A binder for this site on the protein-arginine-phosphatase from Peptoniphilaceae had to cover a chemically mixed surface: a loop in which aspartates lie among hydrophobic residues and a glycine, followed by a helix with exposed nonpolar side chains. The problem was to bury the greasy parts without leaving the nearby charges and backbone short of partners. All structures and outcomes here come from a structural model, so they are likely effects that no experiment has verified.

Target sequence: MNILYICTGNTCRSPMAKVLTEVEADKRNIGHTVRSRGMAAHDGEGMSHGALKALAEEGINGSFHKAKTLSEKDLEWADKIYVMTHTMAANLKRGWPAYGDKIEPFAEKDVIDPFGADMTIYRFTKNSLMKEIERKFEEDEL

Starting binder, a 78-residue minibinder: SSEEVKELARRYYREGNANALGEQIHSIKSEEMRLEKLVREGIESEKIREKIKELEELRMFVKKILRKLVKEIERREQ

The predicted pose of the binder on its target:
């Protein structure tokens, strides 16, 4: 499946979700293609230092990531679109009603934005992503 | 104002609203970075430096509240 993760800046939550999904899919021999995008990204910006460090603690290298602003081509490409907060998901559906059936919040509870906080919060956000991604694979949503 | 932000942060803590606390921190950090950029570009004044310090202290206040809340969430989920 073609999976798209969306957050605001594409430097913390959505790029972590992308690489965590890729790693888990690889362990399970599941062939997903994954993109991450930002609703208001600065194109070419690297993953935040806190996100890089949180992933490195899992043995995952996030340094290849470059932020990219969401485009309609991404929405068309995706089979499933996961948005890090309920409010962002609702805004995206309103802006792109043709793709509304594919757009949903990533989890029941919004994924906490760790930007500007510390490693305690970055790890909390990473762990929230990992738990929900594992649940999605176990329940055949991914 | 700083006091309005602190009062709102305490309300979010009581409500268990970790996402809103994260959003406050993001907004404060973004303004810090905007002002820090002005300083690097040579648009420096004592007033700008004082504002950066005020924002850093405010972000630390809200961060402590968020940290406390996330630790409580982790305990309940164990």
């Amino acid at each position: 499946m073609n999976i798209l993760y969306i957050c605001t800046g594409n430097t913390c939550r959505s790029p972590m979700a992308k690489v965590l999904t890729e790693v888990e899919a690889d362990k399970r021999n599941i062939g997903h293609t994954v993109r991450s995008r930002g609703m208001a990204a600065h194109d070419g910006e690297g993953m935040s230092h806190g996100a890089l460090k949180a992933l490195a603690e899992e043995g995952i290298n996030g340094s290849f990531h470059k932020a990219k602003t969401l485009s309609e081509k991404d929405l068309e490409w995706a089979d499933k679109i996961y948005v890090m907060t309920h409010t962002m998901a609702a805004n995206l559906k309103r802006g792109w009603p043709a793709y509304g059936d594919k757009i949903e919040p990533f989890a029941e509870k919004d994924v906490i934005d760790p930007f500007g906080a510390d490693m305690t919060i970055y790890r909390f956000t990473k762990n929230s992503l990992m738990k929900e991604i594992e649940r999605k694979f176990e329940e055949d949503e991914l | 104002s700083s006091e309005e932000v602190k009062e709102l942060a305490r309300r979010y803590y009581r409500e268990g609203n970790a996402n809103a606390l994260g959003e406050q921190i993001h907004s404060i950090k973004s303004e810090e970075m905007r002002l820090e950029k002005l300083v690097r570009e040579g648009i420096e004044s004592e007033k700008i430096r004082e504002k950066i310090k005020e924002l850093e202290e405010l972000r630390m206040f809200v961060k402590k509240i968020l940290r406390k809340l996330v630790k409580e969430i982790e305990r309940r989920e164990q």

The binder's helix 2 lay along the target loop from D110 to A117. Its helix 3 ran from target G116 and D118 onto the target helix bearing T120, I121, F124 and K131. Each step mutated the parent, meaning the best design up to that point, and was compared with it.

Step 1 combined I25L and E74D, and predicted affinity fell sharply. Binder L25 still lay against target G116 and A117, and the shorter D74 still touched target F124, but binder R59 lost its packing and backbone hydrogen bond with target G116. A change in shape at either site may have shifted the binder on the loop, though the pair could not be separated. Neither mutation was kept.

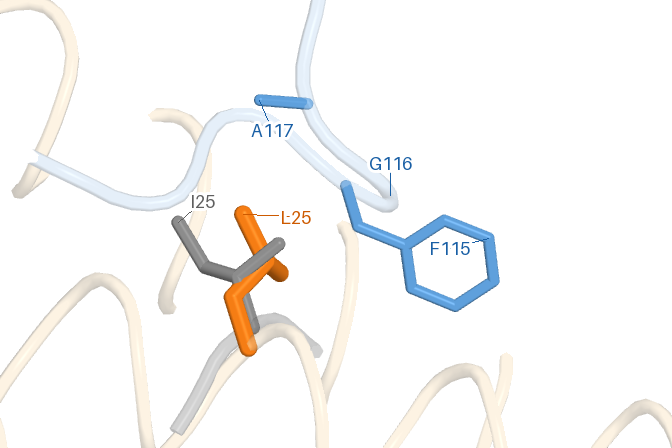
Binder I25L beside target F115, G116 and A117, with the old side chain in gray, the new one in orange and target residues in blue. Each close-up shows one of several predicted models, with close polar atoms joined by dashes; the text goes by what most predictions agree on, which may be fewer bonds.

Step 2, L66K, ranked far worse and was dropped. The leucine on helix 3 had rested against target I121, whereas with lysine the model gave no reliable binding arrangement. Burying a charge in this nonpolar contact was probably too costly.

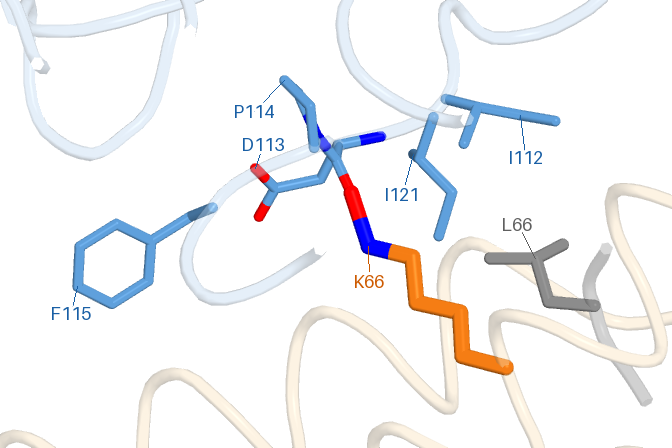
Binder L66K with target I112, D113, P114, F115 and I121.

With E74V in step 3, predicted binding was reduced. Valine touched target F124 as the glutamate had, while binder R59 no longer packed against target G116. A more hydrophobic residue beside the ring thus brought no benefit. Glutamate's longer side chain may fit better, although the contacts did not establish why, and E74 stayed.

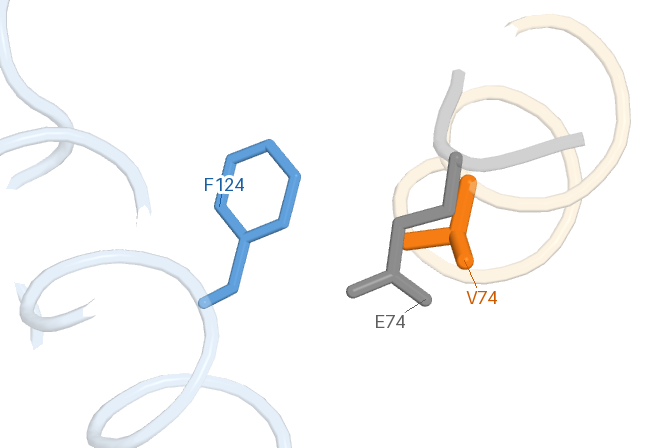
Binder E74V next to target F124.

Step 4 paired R67F with V70I and ranked worse, so both were discarded. Binder F67 kept the contact with target T120 but could not replace arginine's salt bridge to target D118. I70 met target I121 and F124, just as valine had. Either the loss of a polar partner for the aspartate or the added bulk could have been responsible.

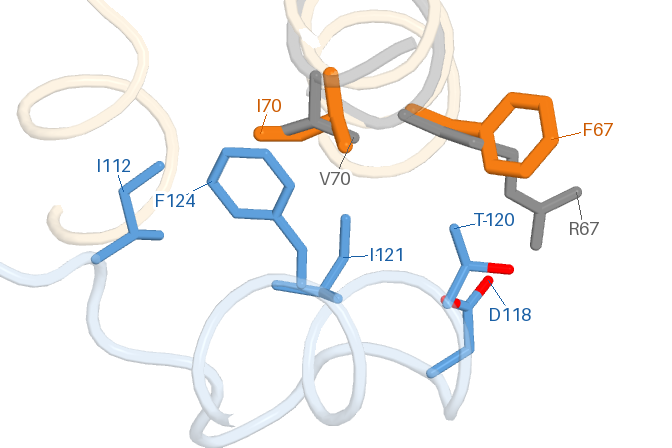
Binder V70I and R67F with target I112, D118, T120, I121 and F124.

Step 5 introduced N19T and M33I on helix 2, and predicted affinity rose. Binder N19 had only packed against target D110, while T19 also hydrogen-bonded to it. I33 took over methionine's contact with target F115 using a less flexible side chain. The new bond and the stiffer packing were both plausible contributors, but neither was tested alone. This double mutant became the parent.

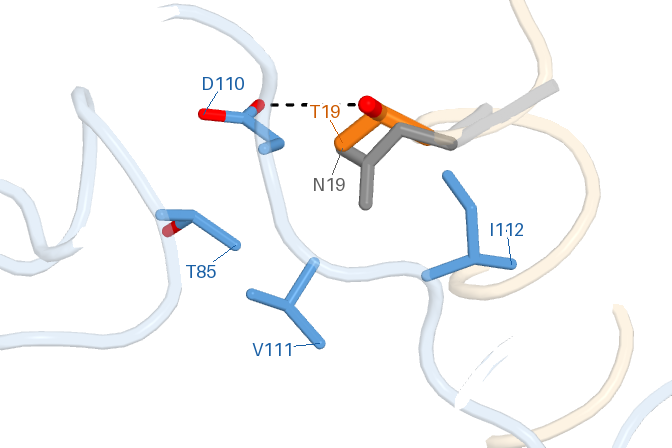
Binder N19T near target T85, D110, V111 and I112.

I25V, in step 6, left predicted binding essentially unchanged. Valine covered target G116 and A117 as isoleucine did, suggesting that the extra methyl group added little against these small residues. The parent retained I25.

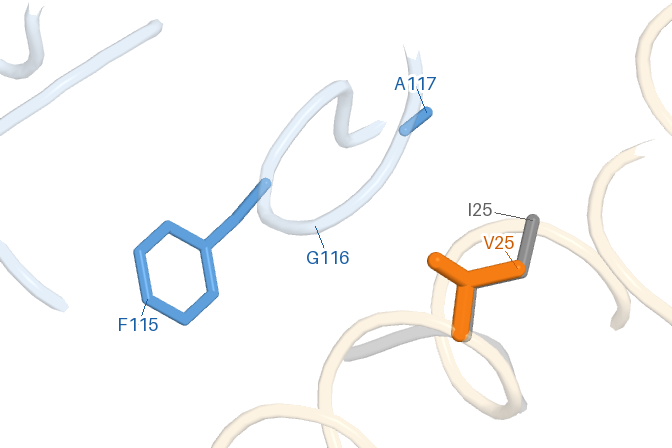
Binder I25V against target F115, G116 and A117.

Step 7 tried R67Q, which ranked about level with the parent. There, binder R67 had formed a salt bridge with target D118 and packed against D118, T120 and I121. Glutamine hydrogen-bonded to D118 and kept the I121 contact. A neutral donor apparently served as well as a positive charge, but with no gain, R67 remained.

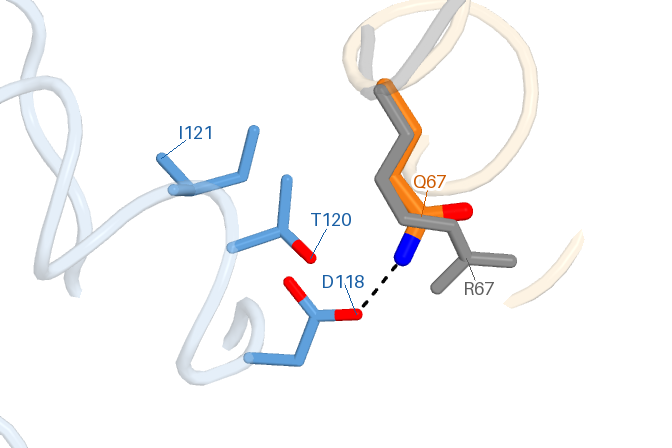
Binder R67Q with target D118, T120 and I121.

In step 8, T19R and H26R together caused a large fall in predicted affinity. Each arginine replaced a hydrogen bond with a salt bridge, binder R19 to target D110 and binder R26 to target D113. R19 also reached target T85, while R26 kept histidine's packing on target T8, D113 and F115 but came close to the positive target R13. That repulsion, or the bulk of the arginines, may have outweighed the new ion pairs. Neither was carried forward.

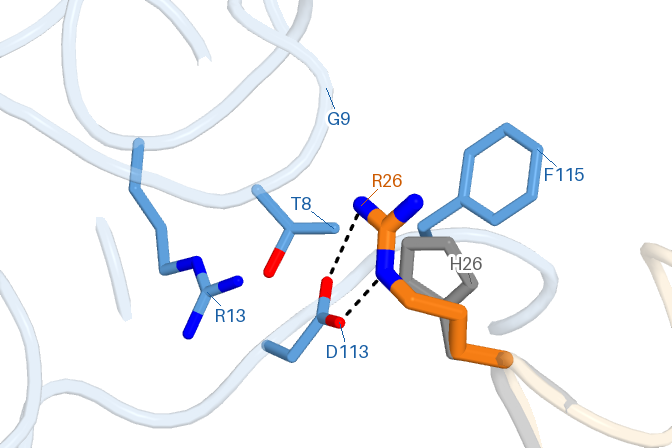
Binder H26R among target T8, G9, R13, D113 and F115.

Step 9 made V70F, and predicted binding was greatly reduced. The ring kept valine's contacts with target I121 and F124 and extended to target I112, but binder I73 and E74 both lost touch with F124. The larger residue probably propped this end of helix 3 away from the target. V70 was retained.

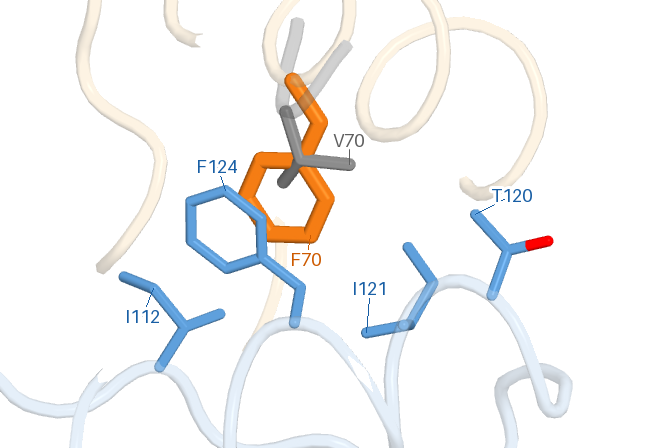
Binder V70F with target I112, T120, I121 and F124.

The R59D and E77H pair of step 10 ranked far worse and was set aside. Binder R59 had packed against target G116 and hydrogen-bonded to its backbone, whereas the short aspartate scarcely reached it. Binder E77, which in this parent paired with target K109 instead of K131, gave way to a histidine with no stable partner. Binder K63 picked up a bond to the G116 backbone but lost its packing on target D118, and binder I33 came off target F115. With contacts lost at both ends of helix 3, this step alone could not assign the cause.

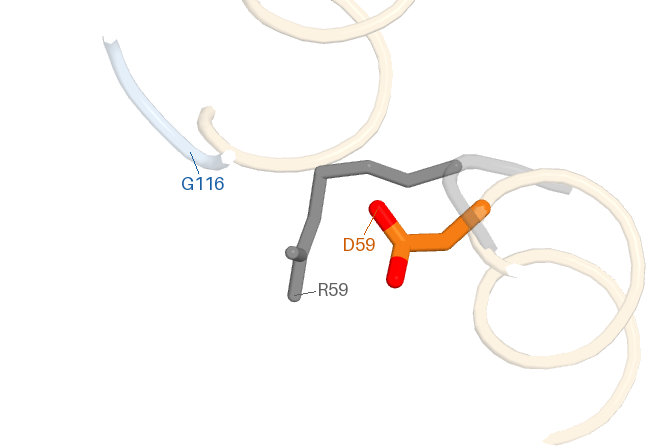
Binder R59D near target G116.

Step 11, I25T, made no appreciable difference to predicted affinity and was not adopted. Threonine sat on target G116 and A117 like isoleucine and valine. All three branch at the beta carbon, so shape may matter more here than hydrophobicity. The leucine of step 1 lacked that branch, but its effect was mixed with that of E74D.

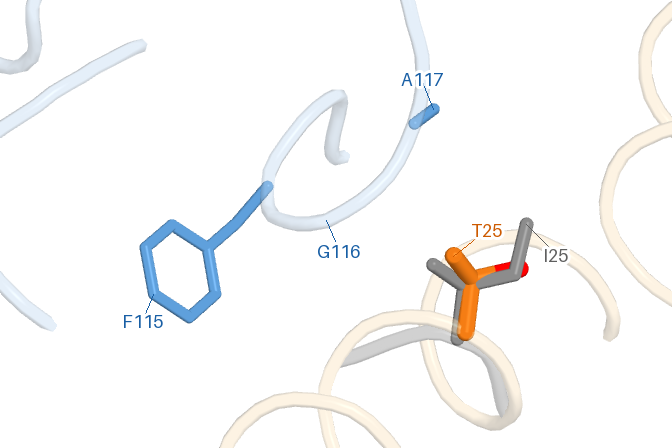
Binder I25T beside target F115, G116 and A117.

Predicted binding was about the same after K63E in step 12. Glutamate preserved lysine's packing on target A117 and D118 and gained a hydrogen bond to the D118 backbone, while bringing its negative charge near that aspartate's own. The bond and the repulsion may have cancelled. The parent kept K63.

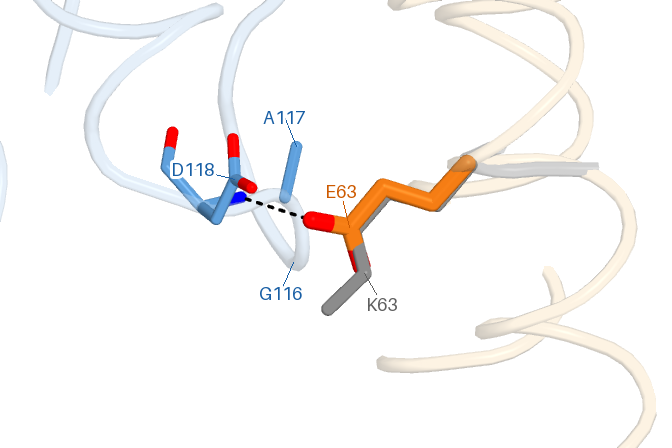
Binder K63E with target G116, A117 and D118.

Step 13 tested H26S, and the ranking hardly moved. Serine gave up histidine's packing on target T8 and D113, yet still hydrogen-bonded to D113 and touched target F115. A small donor therefore seemed sufficient, although H26 stayed in place.

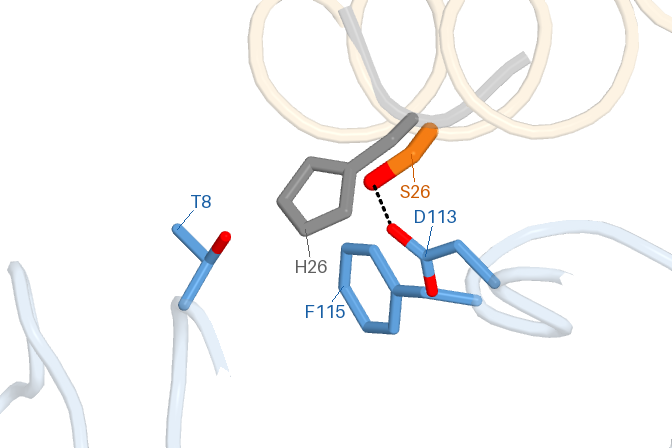
Binder H26S with target T8, D113 and F115.

L66Y followed in step 14, and predicted affinity fell steeply. Beyond leucine's contact with target I121, tyrosine reached target I112 and A117 and hydrogen-bonded to the backbone of target D113. Meanwhile helix 2 lost packing between binder A18 and target I112, binder H26 and target D113, and binder I33 and target F115. The ring likely won its contacts by displacing that helix, and it was not kept. Together with L66K, this suggested a space suited to a nonpolar residue of moderate size.

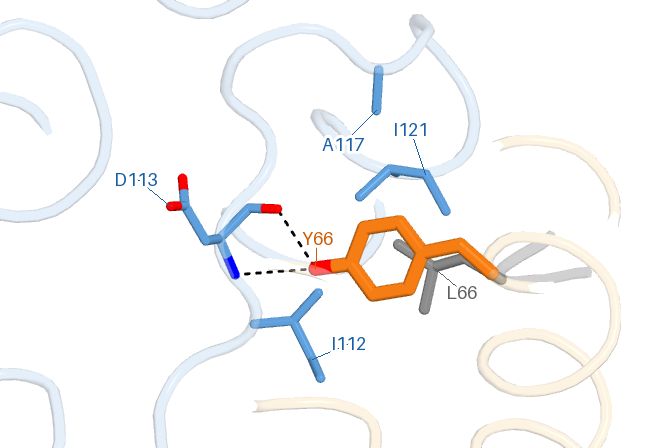
Binder L66Y among target I112, D113, A117 and I121.

In step 15, K63N improved predicted binding. Asparagine packed on target A117 and D118 as lysine had, and added hydrogen bonds to both the backbone and the side chain of D118. An amide can accept and donate at once, which probably let it gain the backbone bond seen with glutamate without the charge repulsion. The N63 design became the parent.

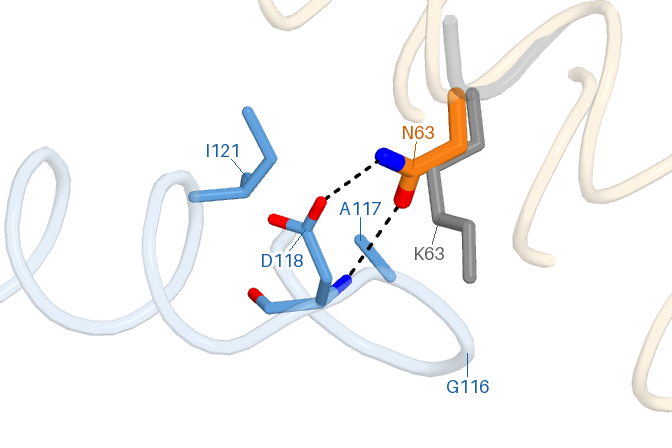
Binder K63N with target G116, A117, D118 and I121.

Step 16 joined K29R with K71H and ranked about the same. Binder R29 lay across target F115 and G116 as lysine had, presumably through a similar hydrocarbon stem. Binder position 71 only grazed target T120 with either residue. Neither mutation was taken up.

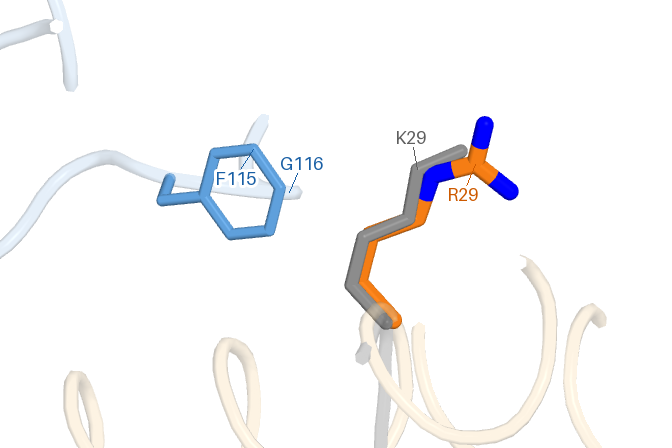
Binder K29R against target F115 and G116.

With K71R and E77T in step 17, predicted binding was largely unchanged, and the parent stood. Binder R71 remained at the fringe of target T120, and T77 lost the salt bridge to target K109 without finding a lasting replacement. That bridge thus appeared dispensable, which pointed to R59D as the likelier cause of the fall in step 10.

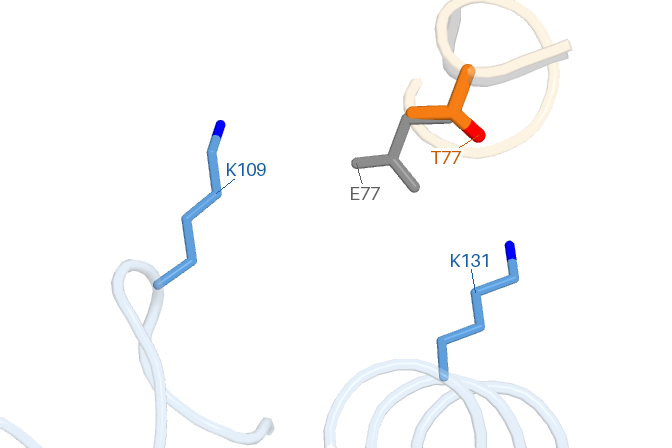
Binder E77T near target K109 and K131.

The best design was that of step 15, carrying N19T, M33I and K63N. It ranked far better than the starting binder, and its interface was predicted with confidence.

Final sequence: SSEEVKELARRYYREGNATALGEQIHSIKSEEIRLEKLVREGIESEKIREKIKELEELRMFVNKILRKLVKEIERREQ

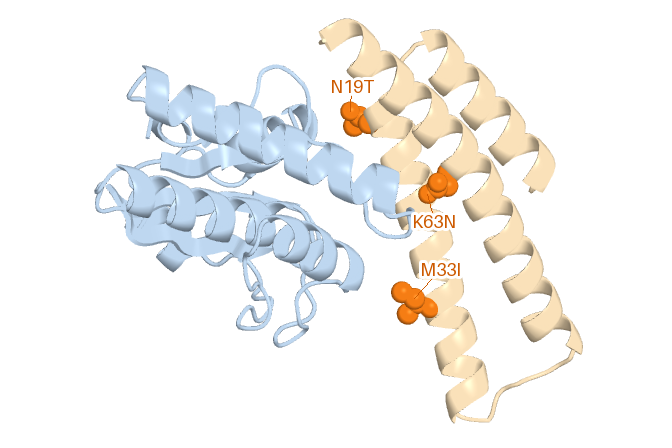
The final complex, with the target in pale blue, the binder in pale orange and the side chains that differ from the start as orange spheres.

Overall, the predictions favored a snug nonpolar center, with binder L66 and V70 on target I121 and with V70, I73 and E74 around target F124. Along the loop they favored a beta-branched residue at binder position 25 over target G116 and A117, and a long donor such as R59 reaching the G116 backbone. The target's aspartates were well served by neutral hydrogen-bonding side chains: binder T19 for D110 (tested together with I33 on target F115), histidine or serine at 26 for D113, and N63 for D118, supported by arginine or glutamine at 67. Binder positions 29, 71 and 77 tolerated the paired changes that left the rest of the interface alone. The predictions argued against a charge at 66, aromatic rings at 66 or 70, valine at 74 and, less certainly, aspartate at 59 or arginines at 19 and 26. Extra contacts from a larger side chain were not favored when they cost the neighboring residues their fit.